# Mutations of an antibody Fv against a MarR-family regulator

This site on a MarR-family transcriptional regulator from Acetobacteraceae poses a problem of mixed charge. An acidic helix face lies beside a strand rich in lysine and arginine, with prolines and small nonpolar patches nearby. A binder must accommodate both charges on one surface.

Target sequence: MRDGRRDLSARQLGVLTTLALQPELNTIRSLAVHLRVSKPAITRAVDRLEAEGLAKRRPDPKDRRSVCVGISPAGSSYLDDIEVGLLKSTMAEA

Starting Fv: VH: EVQLVESGGGLVQPGGSLRLSCAASGYTFTDYWIHWVRQAPGKGLEWVARVLPRTGATSYNQKFKGRFTLSVDNSKNTAYLQMNSLRAEDTAVYYCARGWGDWWGQGTLVTVSS VL: DIQMTQSPSSLSASVGDRVTITCRSSQSLLDYNGINYLHWYQQKPGKAPKLLIYTASILASGVPSRFSGSGSGTDFTLTISSLQPEDFATYFCSQDYTIPETFGQGTKVEIK

In silico complex, binder last:
């Protein structure tokens, strides 16, 4: 587990997980619809994820006025570390 | 028309401090990261740091953290790079750039001379 | 940090020539969506860098169609299909997939 500076809220983790598992849901609007929260709440979550280096905004190649969000290598590693931690916890209970 | 204008460069002694400014206009300042990138004479480009004006959040090249600090003043659409404990190897042109590198200022020269 | 290595360091060519510059990253720049976080810049003496290509292959606004980018993962190419007098400059690749963002050392293109 990383230090407390990397603890994400449930909303932030939901966005990060969505970007990893359902990459077509990569706009503020689509994330807001999927997670059933407001667009400003998604904007704040993405801002935090970007500041931590876990996600990145980029221009949509088809419409440069539009912005897409992608998971970064650090974001993927963060999710992998959570998965490994859950596996270890499950194995300890066995 | 997007404009980024750096200022605050100049000659400074080793160990000294300077504050660079990046004044932005022509777009919504709070929507884009502002990056600082430097270029030593005859050398390539080196990423220094970034700030998101909406939140004040920053990311630093670890090489400079502790000596360089970013801040913003949203009332002036301006980002600042505070540089402390300057060394000769910090001599460079310092550029600010918008988000995805689609717009850059013209740069400001910092010379650190013993 | 991701290292970016360009080749060649310099080249000379005539107007009308096809020019190819390569960039190799020490780690893959390809994300889950198939996006390569590799960008190309042009820099003329005394000027700031100008974005040419973003995400490996997409032309930036106002960039002539003689410029193109290709490649994926760790190996990328910038091509100028027919070199023009205004194209002499230094060209840099960059990555913004990880922090710190990093740049190649540059390729100087000179006109014969």
């Amino acid at each position: 587990m990383r230090d407390g500076r990397r603890d994400l809220s449930a909303r932030q983790l939901g966005v990060l997980t969505t970007l990893a598992l359902q990459p077509e849901l990569n706009t503020i609007r689509s994330l807001a619809v999927h997670l059933r929260v407001s667009k400003p709440a998604i904007t704040r979550a993405v801002d935090r994820l970007e500041a931590e280096g876990l996600a990145k905004r980029r221009p949509d190649p088809k419409d440069r006025r539009s912005v897409c969000v992608g998971i970064s290598p650090a974001g993927s590693s963060y999710l992998d570390d959570i998965e490994v931690g859950l596996l270890k916890s499950t194995m300890a209970e066995a | 028309e997007v404009q980024l204008v750096e200022s605050g460069g100049g000659l400074v002694q080793p160990g000294g401090s300077l504050r660079l400014s990046c004044a932005a206009s022509g777009y919504t300042f709070t929507d884009y990261w502002i990056h600082w990138v430097r270029q030593a004479p005859g050398k390539g480009l080196e990423w220094v740091a970034r700030v998101l004006p909406r939140t004040g959040a920053t990311s630093y090249n670890q090489k400079f953290k502790g000596r360089f600090t970013l801040s913003v003043d949203n009332s002036k659409n301006t980002a600042y790079l505070q540089m402390n404990s300057l060394r000769a190897e910090d001599t460079a042109v310092y550029y600010c750039a918008r988000g995805w590198g689609d717009w850059w200022g013209q740069g400001t020269l910092v010379t650190v001379s013993s | 940090d991701i290292q970016m290595t360009q080749s060649p360091s310099s080249l000379s060519a005539s107007v009308g020539d096809r020019v190819t510059i390569t960039c190799r990253s020490s780690q893959s720049l390809l994300d889950y969506n198939g996006i390569n976080y590799l960008h190309w810049y042009q820099q003329k003496p005394g000027k700031a860098p100008k974005l040419l290509i973003y995400t490996a292959s997409i032309l930036a606004s106002g960039v002539p169609s003689r410029f193109s980018g290709s490649g994926s993962g760790t190996d990328f190419t910038l091509t100028i299909s027919s070199l023009q007098p205004e194209d002499f400059a230094t060209y840099f690749c960059s990555q913004d997939y990880t922090i710190p963002e990093t740049f190649g050392q540059g390729t100087k293109v000179e006109i014969k």

All structures and binding effects here are model predictions, and experiments might show otherwise. Numbering is sequential along each chain, not by an antibody scheme. Binder residues are labelled heavy or light; the others belong to the target.

At the start, the heavy chain covers the helix around Asp47 and Glu50, and heavy Trp100 lies against the strand at Arg57 to Pro59. The light chain spans Pro23, Lys56, Arg64 and Pro73. Each mutant is compared with the baseline, the best design so far.

## Heavy Arg50 to Tyr, light Tyr32 to Phe, light Tyr97 to Trp

These mutations are predicted to impair binding greatly. In the baseline, heavy Arg50 hydrogen-bonds to the Glu50 backbone, light Tyr32 hydrogen-bonds to Ser76, and light Tyr97 rests against Ser72 and Pro73. The mutant has no reliable placement, so the loss cannot be traced to one change.

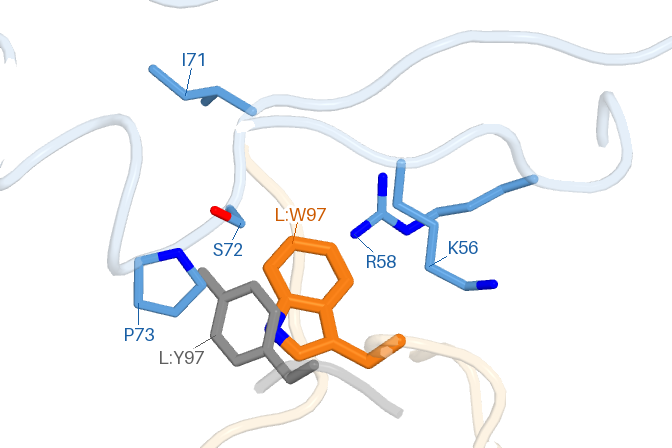
Light Tyr97 to Trp near target Ser72 and Pro73, with the old side chain gray, the new one orange and target residues blue. Each close-up shows one of several predicted models, with close polar atoms joined by dashes; a bond that most other predictions lack is treated as absent in the text.

## Light Tyr32 to Phe, light Ile35 to Asn

Built from the baseline, this mutant is the weaker predicted binder. Phe lacks the hydroxyl that light Tyr32 offers Ser76, and Asn puts a polar amide where light Ile35 lies against Arg58. Either could matter, but the new contacts are uncertain.

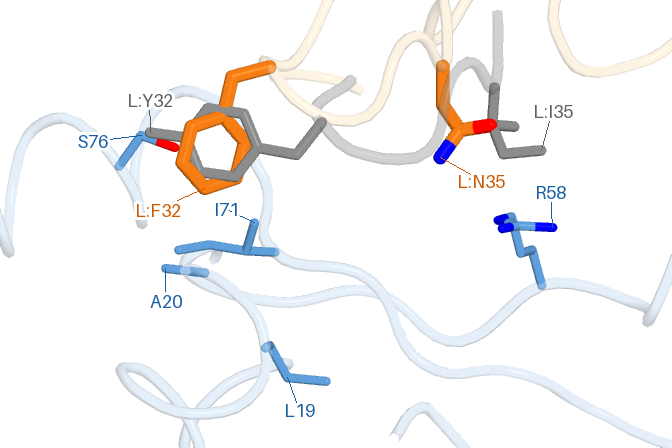
Light Tyr32 to Phe and light Ile35 to Asn, with target Ala20, Arg58, Ile71 and Ser76.

## Heavy Trp33 to Phe, light Ile35 to Asn

This mutant probably binds far worse, according to the model. Heavy Trp33 covers Glu50 and Ala51 and hydrogen-bonds to Glu50. Phe is smaller and has no ring NH to donate, a plausible cost. However, light Asn35 is present again, and the complex is too uncertain to separate their effects.

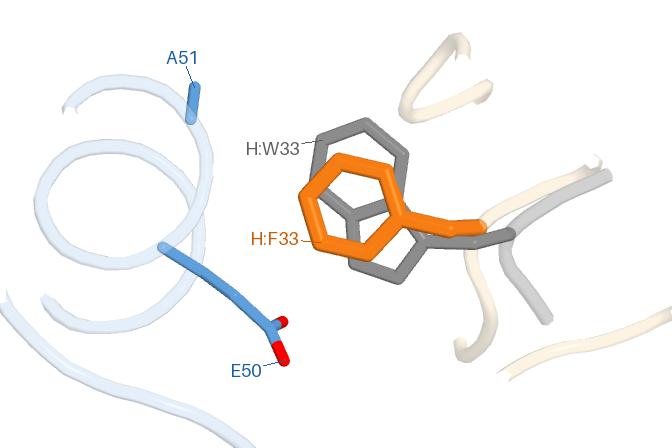
Heavy Trp33 to Phe beside target Glu50 and Ala51.

## Heavy Arg54 to Leu, light Tyr32 to Phe

This pair is expected to weaken binding sharply. Heavy Arg54 touches Thr43 and forms a salt bridge with Asp47. Leu would remove its unfavorable charge near Arg57 but also the bridge, which may be the more valuable interaction. No dependable binding mode emerges, and light Phe32 may contribute.

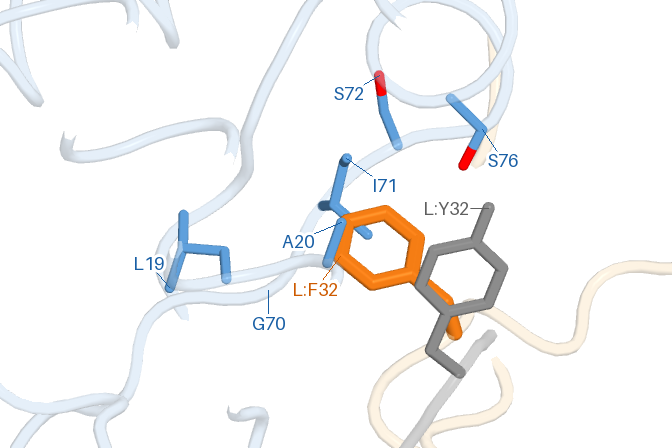
Light Tyr32 to Phe, overlaid on the baseline pose, near target Ala20, Ile71 and Ser76.

## Heavy Thr58 to Ala, light Tyr32 to Gln

After these mutations, the predicted affinity is higher. Light Tyr32 lies against Ala20 and Ile71 and bonds to Ser76, whereas Gln hydrogen-bonds to the Ala20 backbone and touches Pro23. Its flexible amide may suit this exposed backbone. Heavy position 58 makes no lasting contact in either form, though an indirect effect is possible. Both mutations enter the baseline.

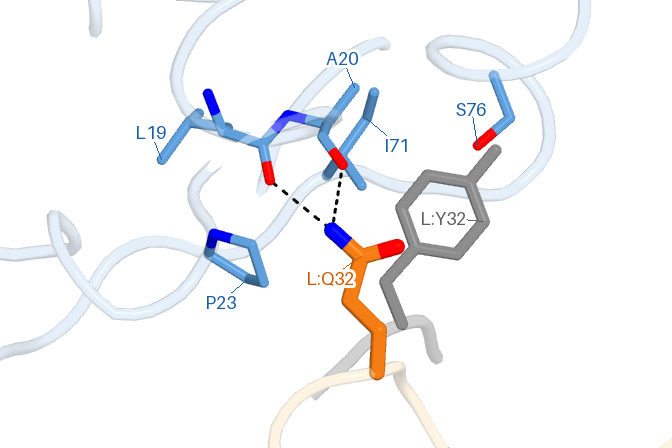
Light Tyr32 to Gln among target Ala20, Pro23, Ile71 and Ser76.

## Light Asn33 to Trp, light Ile58 to Val, light Thr98 to Met

This combination greatly impairs computed binding. Light Asn33 hydrogen-bonds to the Pro23 backbone, light Ile58 only grazes Pro61 and Arg64, and light Thr98 touches Pro73. Trp and Met may be too bulky for these positions, but the model cannot place the mutant well enough to tell.

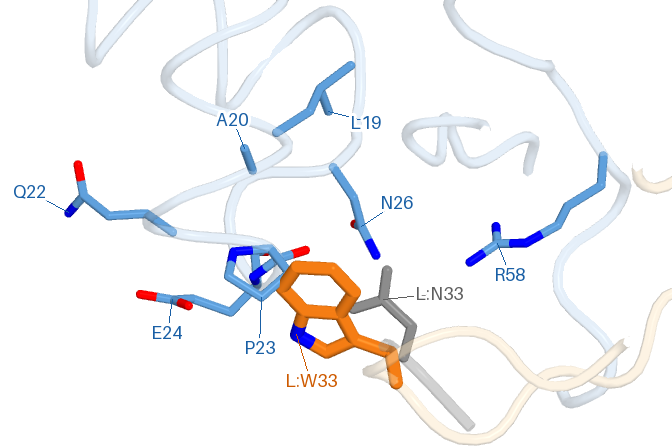
Light Asn33 to Trp, overlaid on the baseline pose, near target Pro23, Glu24 and Asn26.

## Light Gln32 to Phe, light Tyr37 to Pro

Made from the baseline, this mutant is predicted to be the weaker binder. Light Phe32 gives up the Ala20 backbone bond for packing against Ala20 and Ile71. Light Pro37 still touches Arg58 but lacks the tyrosine's hydrogen bond to it and its contact with Lys56.

Elsewhere, light Ile35 leaves Arg58, and light Leu59 loses a backbone bond to Arg64. New salt bridges, from light Asp96 to Arg58 and light Glu101 to Lys56, apparently do not compensate.

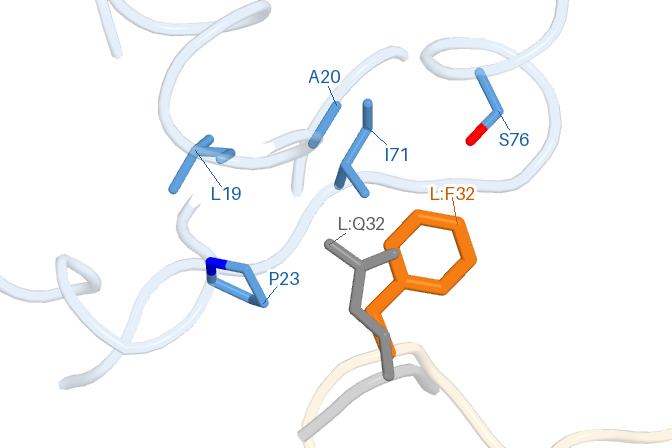
Light Gln32 to Phe with target Ala20, Pro23 and Ile71.

## Heavy Leu52 to Phe, light Tyr54 to Ser, light Ala60 to Ser

This mutant probably binds much less well in the model. Heavy Leu52 sits against Asp47, and light Ala60 brushes Arg64. Light Tyr54, a framework residue, covers Pro59 and Arg64 and hydrogen-bonds to the latter. Ser could hardly fill that space, although the mutant's own contacts are unresolved.

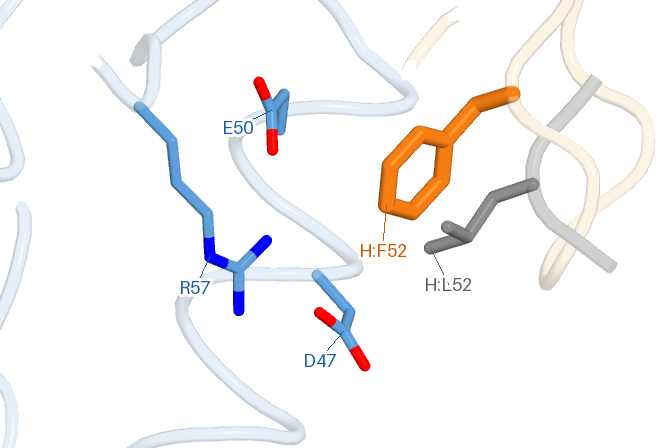
Heavy Leu52 to Phe near target Asp47, Glu50 and Arg57.

## Light Gln32 to Trp, light Ser61 to Tyr, light Glu101 to Gln

These changes are expected to impair binding severely. Trp replaces the amide that bonds to the Ala20 backbone. Light Ser61 and light Glu101 have only marginal contact with Arg64 and Lys56, respectively. Added bulk or lost negative charge near the basic strand could be responsible, but no trustworthy structure distinguishes them.

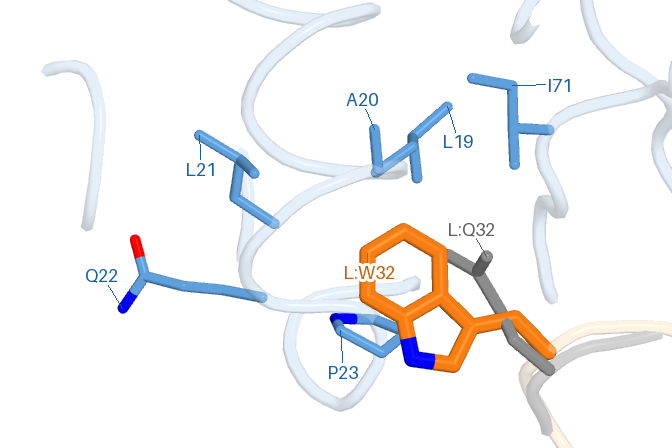
Light Gln32 to Trp, overlaid on the baseline pose, near target Ala20, Pro23 and Ile71.

## Light Tyr54 to Ile, light Tyr97 to His

After these mutations, the computed affinity is far lower. Ile offers neither the flat ring nor the hydroxyl with which light Tyr54 meets Pro59 and Arg64. His gives Pro73 a smaller, more polar ring than light Tyr97. Both could weaken packing on prolines, though the mutant's position is uncertain.

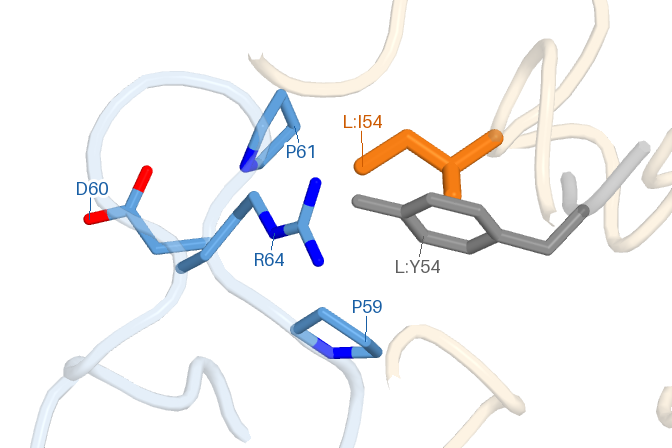
Light Tyr54 to Ile beside target Pro59, Pro61 and Arg64.

## Heavy Ser59 to Gly, light Tyr54 to Trp, light Thr98 to Ser

This set causes a large drop in predicted binding. Gly removes the side chain of heavy Ser59, which hydrogen-bonds to the Ala51 backbone, and Ser trims light Thr98 beside Pro73. The model finds no convincing complex. Small, aliphatic and larger aromatic replacements for light Tyr54 have all fared badly, suggesting a specific fit, though none is tested alone.

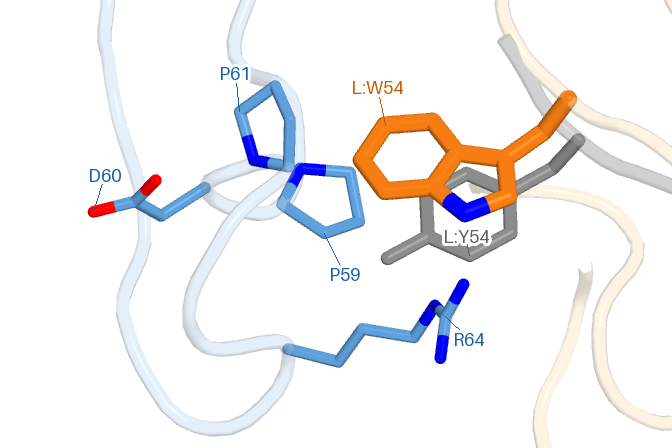
Light Tyr54 to Trp beside target Pro59, Pro61 and Arg64.

## Light Asn33 to Gln, light Tyr37 to Pro, light Pro100 to Val

Derived from the baseline, this mutant is the stronger predicted binder. The longer light Gln33 leaves Pro23 to hydrogen-bond with Arg58 and touch Gly70. It may stand in for light Tyr37, since light Pro37 has no persistent target contact. Light position 100 has none before or after.

Light Gln32 switches its hydrogen bond from Ala20 to Ser76, light Ile99 gains contact with Gly53, and light Thr98 leaves Pro73. Light Pro37 also occurs in an earlier, weaker mutant, so its effect may depend on its neighbors. All three mutations are carried forward.

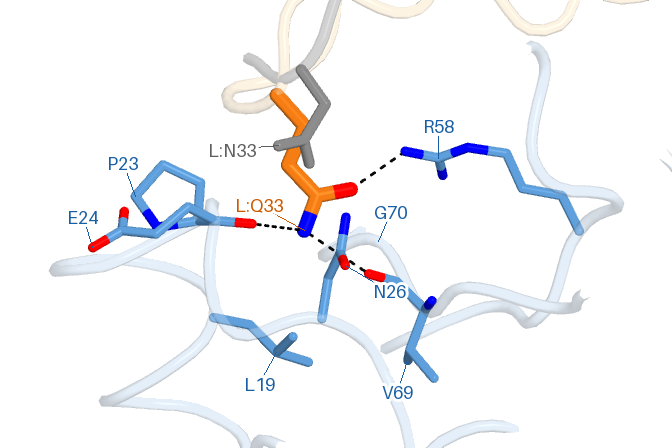
Light Asn33 to Gln with target Pro23, Arg58 and Gly70.

## Heavy Thr55 to Lys, light Asp31 to Asn, light Ile35 to Val

By prediction, this mutant probably binds far worse. Heavy Thr55 touches Asp47, where Lys might seem complementary, but it would add charge beside heavy Arg54. Asn cannot keep the salt bridge from light Asp31 to Arg58, and Val shortens light Ile35 against the same arginine. Without a settled structure, these explanations remain tentative.

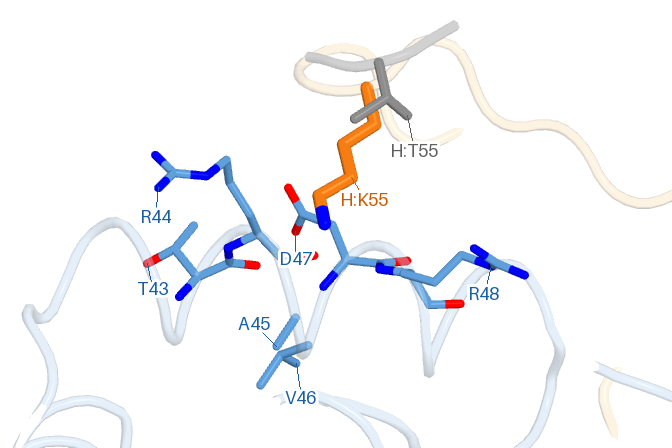
Heavy Thr55 to Lys, overlaid on the baseline pose, near target Thr43, Arg44 and Asp47.

## Heavy Gly101 to Tyr, light Gln32 to Phe

This pair is predicted to improve binding. Light Phe32 trades the hydrogen bond to Ser76 for packing against Pro73 and Ser76. Arg58 loses light Asp31 and light Ile35 as partners but gains a salt bridge from light Asp96 and a hydrogen bond from light Tyr54.

Light Phe32 appears in several weaker mutants, so the remodelled light loop may be what lets it fit here. Heavy position 101 makes no stable target contact as Gly or Tyr, and contacts cannot explain its share. Both mutations join the baseline.

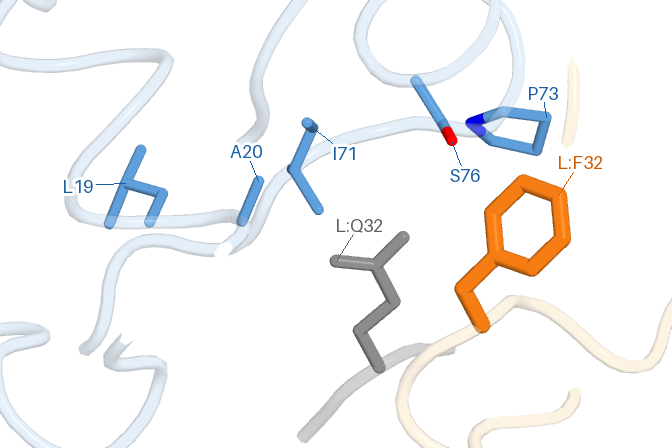
Light Gln32 to Phe with target Ile71, Pro73 and Ser76.

## Heavy Arg50 to Phe, heavy Arg54 to Lys, light Asp96 to Leu

After these mutations, the modelled affinity is much lower. Leu cannot form the salt bridges of light Asp96 to Lys56 and Arg58. Phe removes the charge of heavy Arg50 near Lys56, but also its bond to the Glu50 backbone, while Lys preserves the charge facing Asp47. Lost polar pairing is a likely cause, although the mutant cannot be positioned reliably.

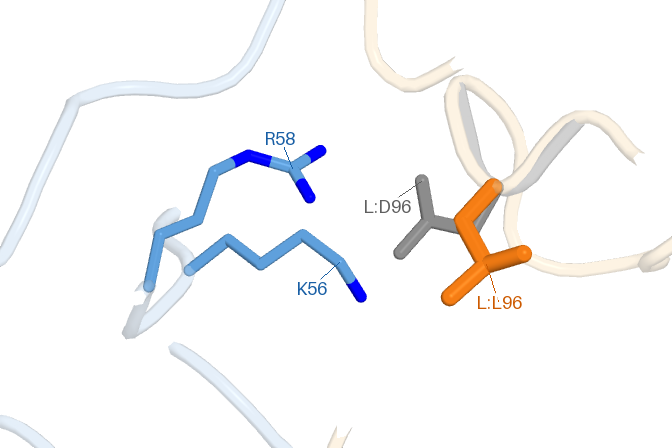
Light Asp96 to Leu, overlaid on the baseline pose, with target Lys56 and Arg58.

## Heavy Arg54 to Lys, light Phe32 to Leu, light Ser61 to Thr

This combination impairs predicted binding. Heavy Lys54 keeps the Asp47 salt bridge but not the Thr43 contact, and heavy Leu52 and heavy Thr55 lose their packing on Asp47. Light Leu32 lies against Ala20 and Ile71 instead of Pro73 and Ser76, while light Thr61 just reaches Arg64. Light Gln33 leaves Gly70 and bonds to the Pro23 and Val69 backbones, apparently without offsetting the losses.

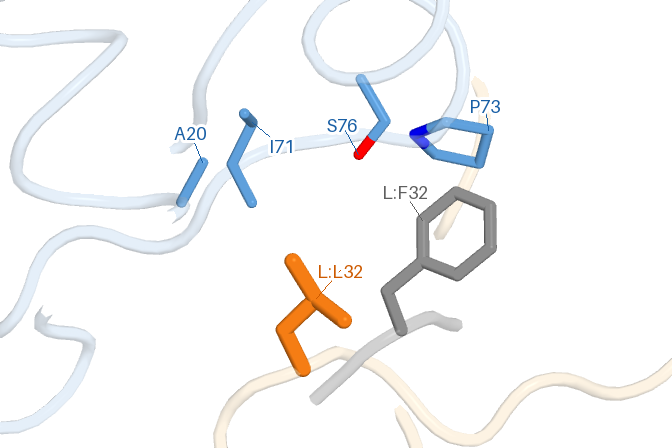
Light Phe32 to Leu among target Ala20, Ile71, Pro73 and Ser76.

## The final design and the target's preferences

The best design carries heavy Thr58 to Ala and Gly101 to Tyr, with light Tyr32 to Phe, Asn33 to Gln, Tyr37 to Pro and Pro100 to Val. It is predicted to bind far better than the start, and its interface is modelled with confidence.

Final Fv: VH: EVQLVESGGGLVQPGGSLRLSCAASGYTFTDYWIHWVRQAPGKGLEWVARVLPRTGAASYNQKFKGRFTLSVDNSKNTAYLQMNSLRAEDTAVYYCARGWYDWWGQGTLVTVSS VL: DIQMTQSPSSLSASVGDRVTITCRSSQSLLDFQGINPLHWYQQKPGKAPKLLIYTASILASGVPSRFSGSGSGTDFTLTISSLQPEDFATYFCSQDYTIVETFGQGTKVEIK

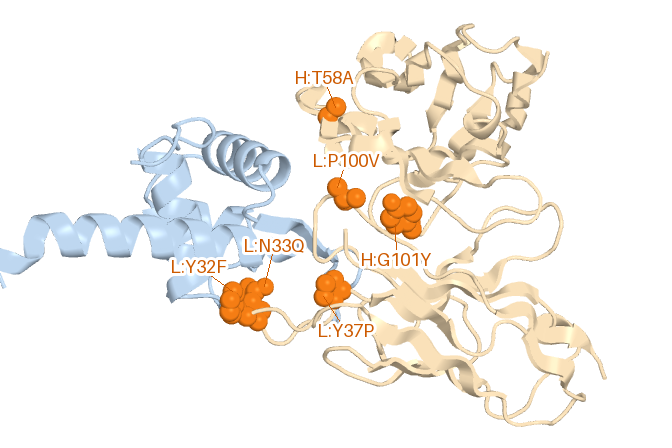
The final complex, with the target pale blue, the binder pale orange and side chains that differ from the start as orange spheres.

Because every mutant combines changes, individual preferences are inferences. On the acidic helix, the predictions favor hydrogen-bond donors with broad side chains: heavy Trp33 and heavy Arg50 at Glu50, and heavy Arg54 at Asp47, flanked by compact heavy Leu52 and heavy Thr55. On the basic strand, they favor a carboxylate at light Asp96 for Lys56 and Arg58, with the rings of heavy Trp100 and light Tyr54 against Pro59. Heavy Trp100 is never varied, so its case rests on contacts alone.

Around Pro73, the predictions favor aromatic packing by light Tyr97 and light Phe32, the latter in a loop that also carries light Gln33 and light Pro37. They argue against removing the charged partners of Asp47, Lys56 and Arg58, replacing light Tyr54, or introducing Trp at light positions 32 and 33.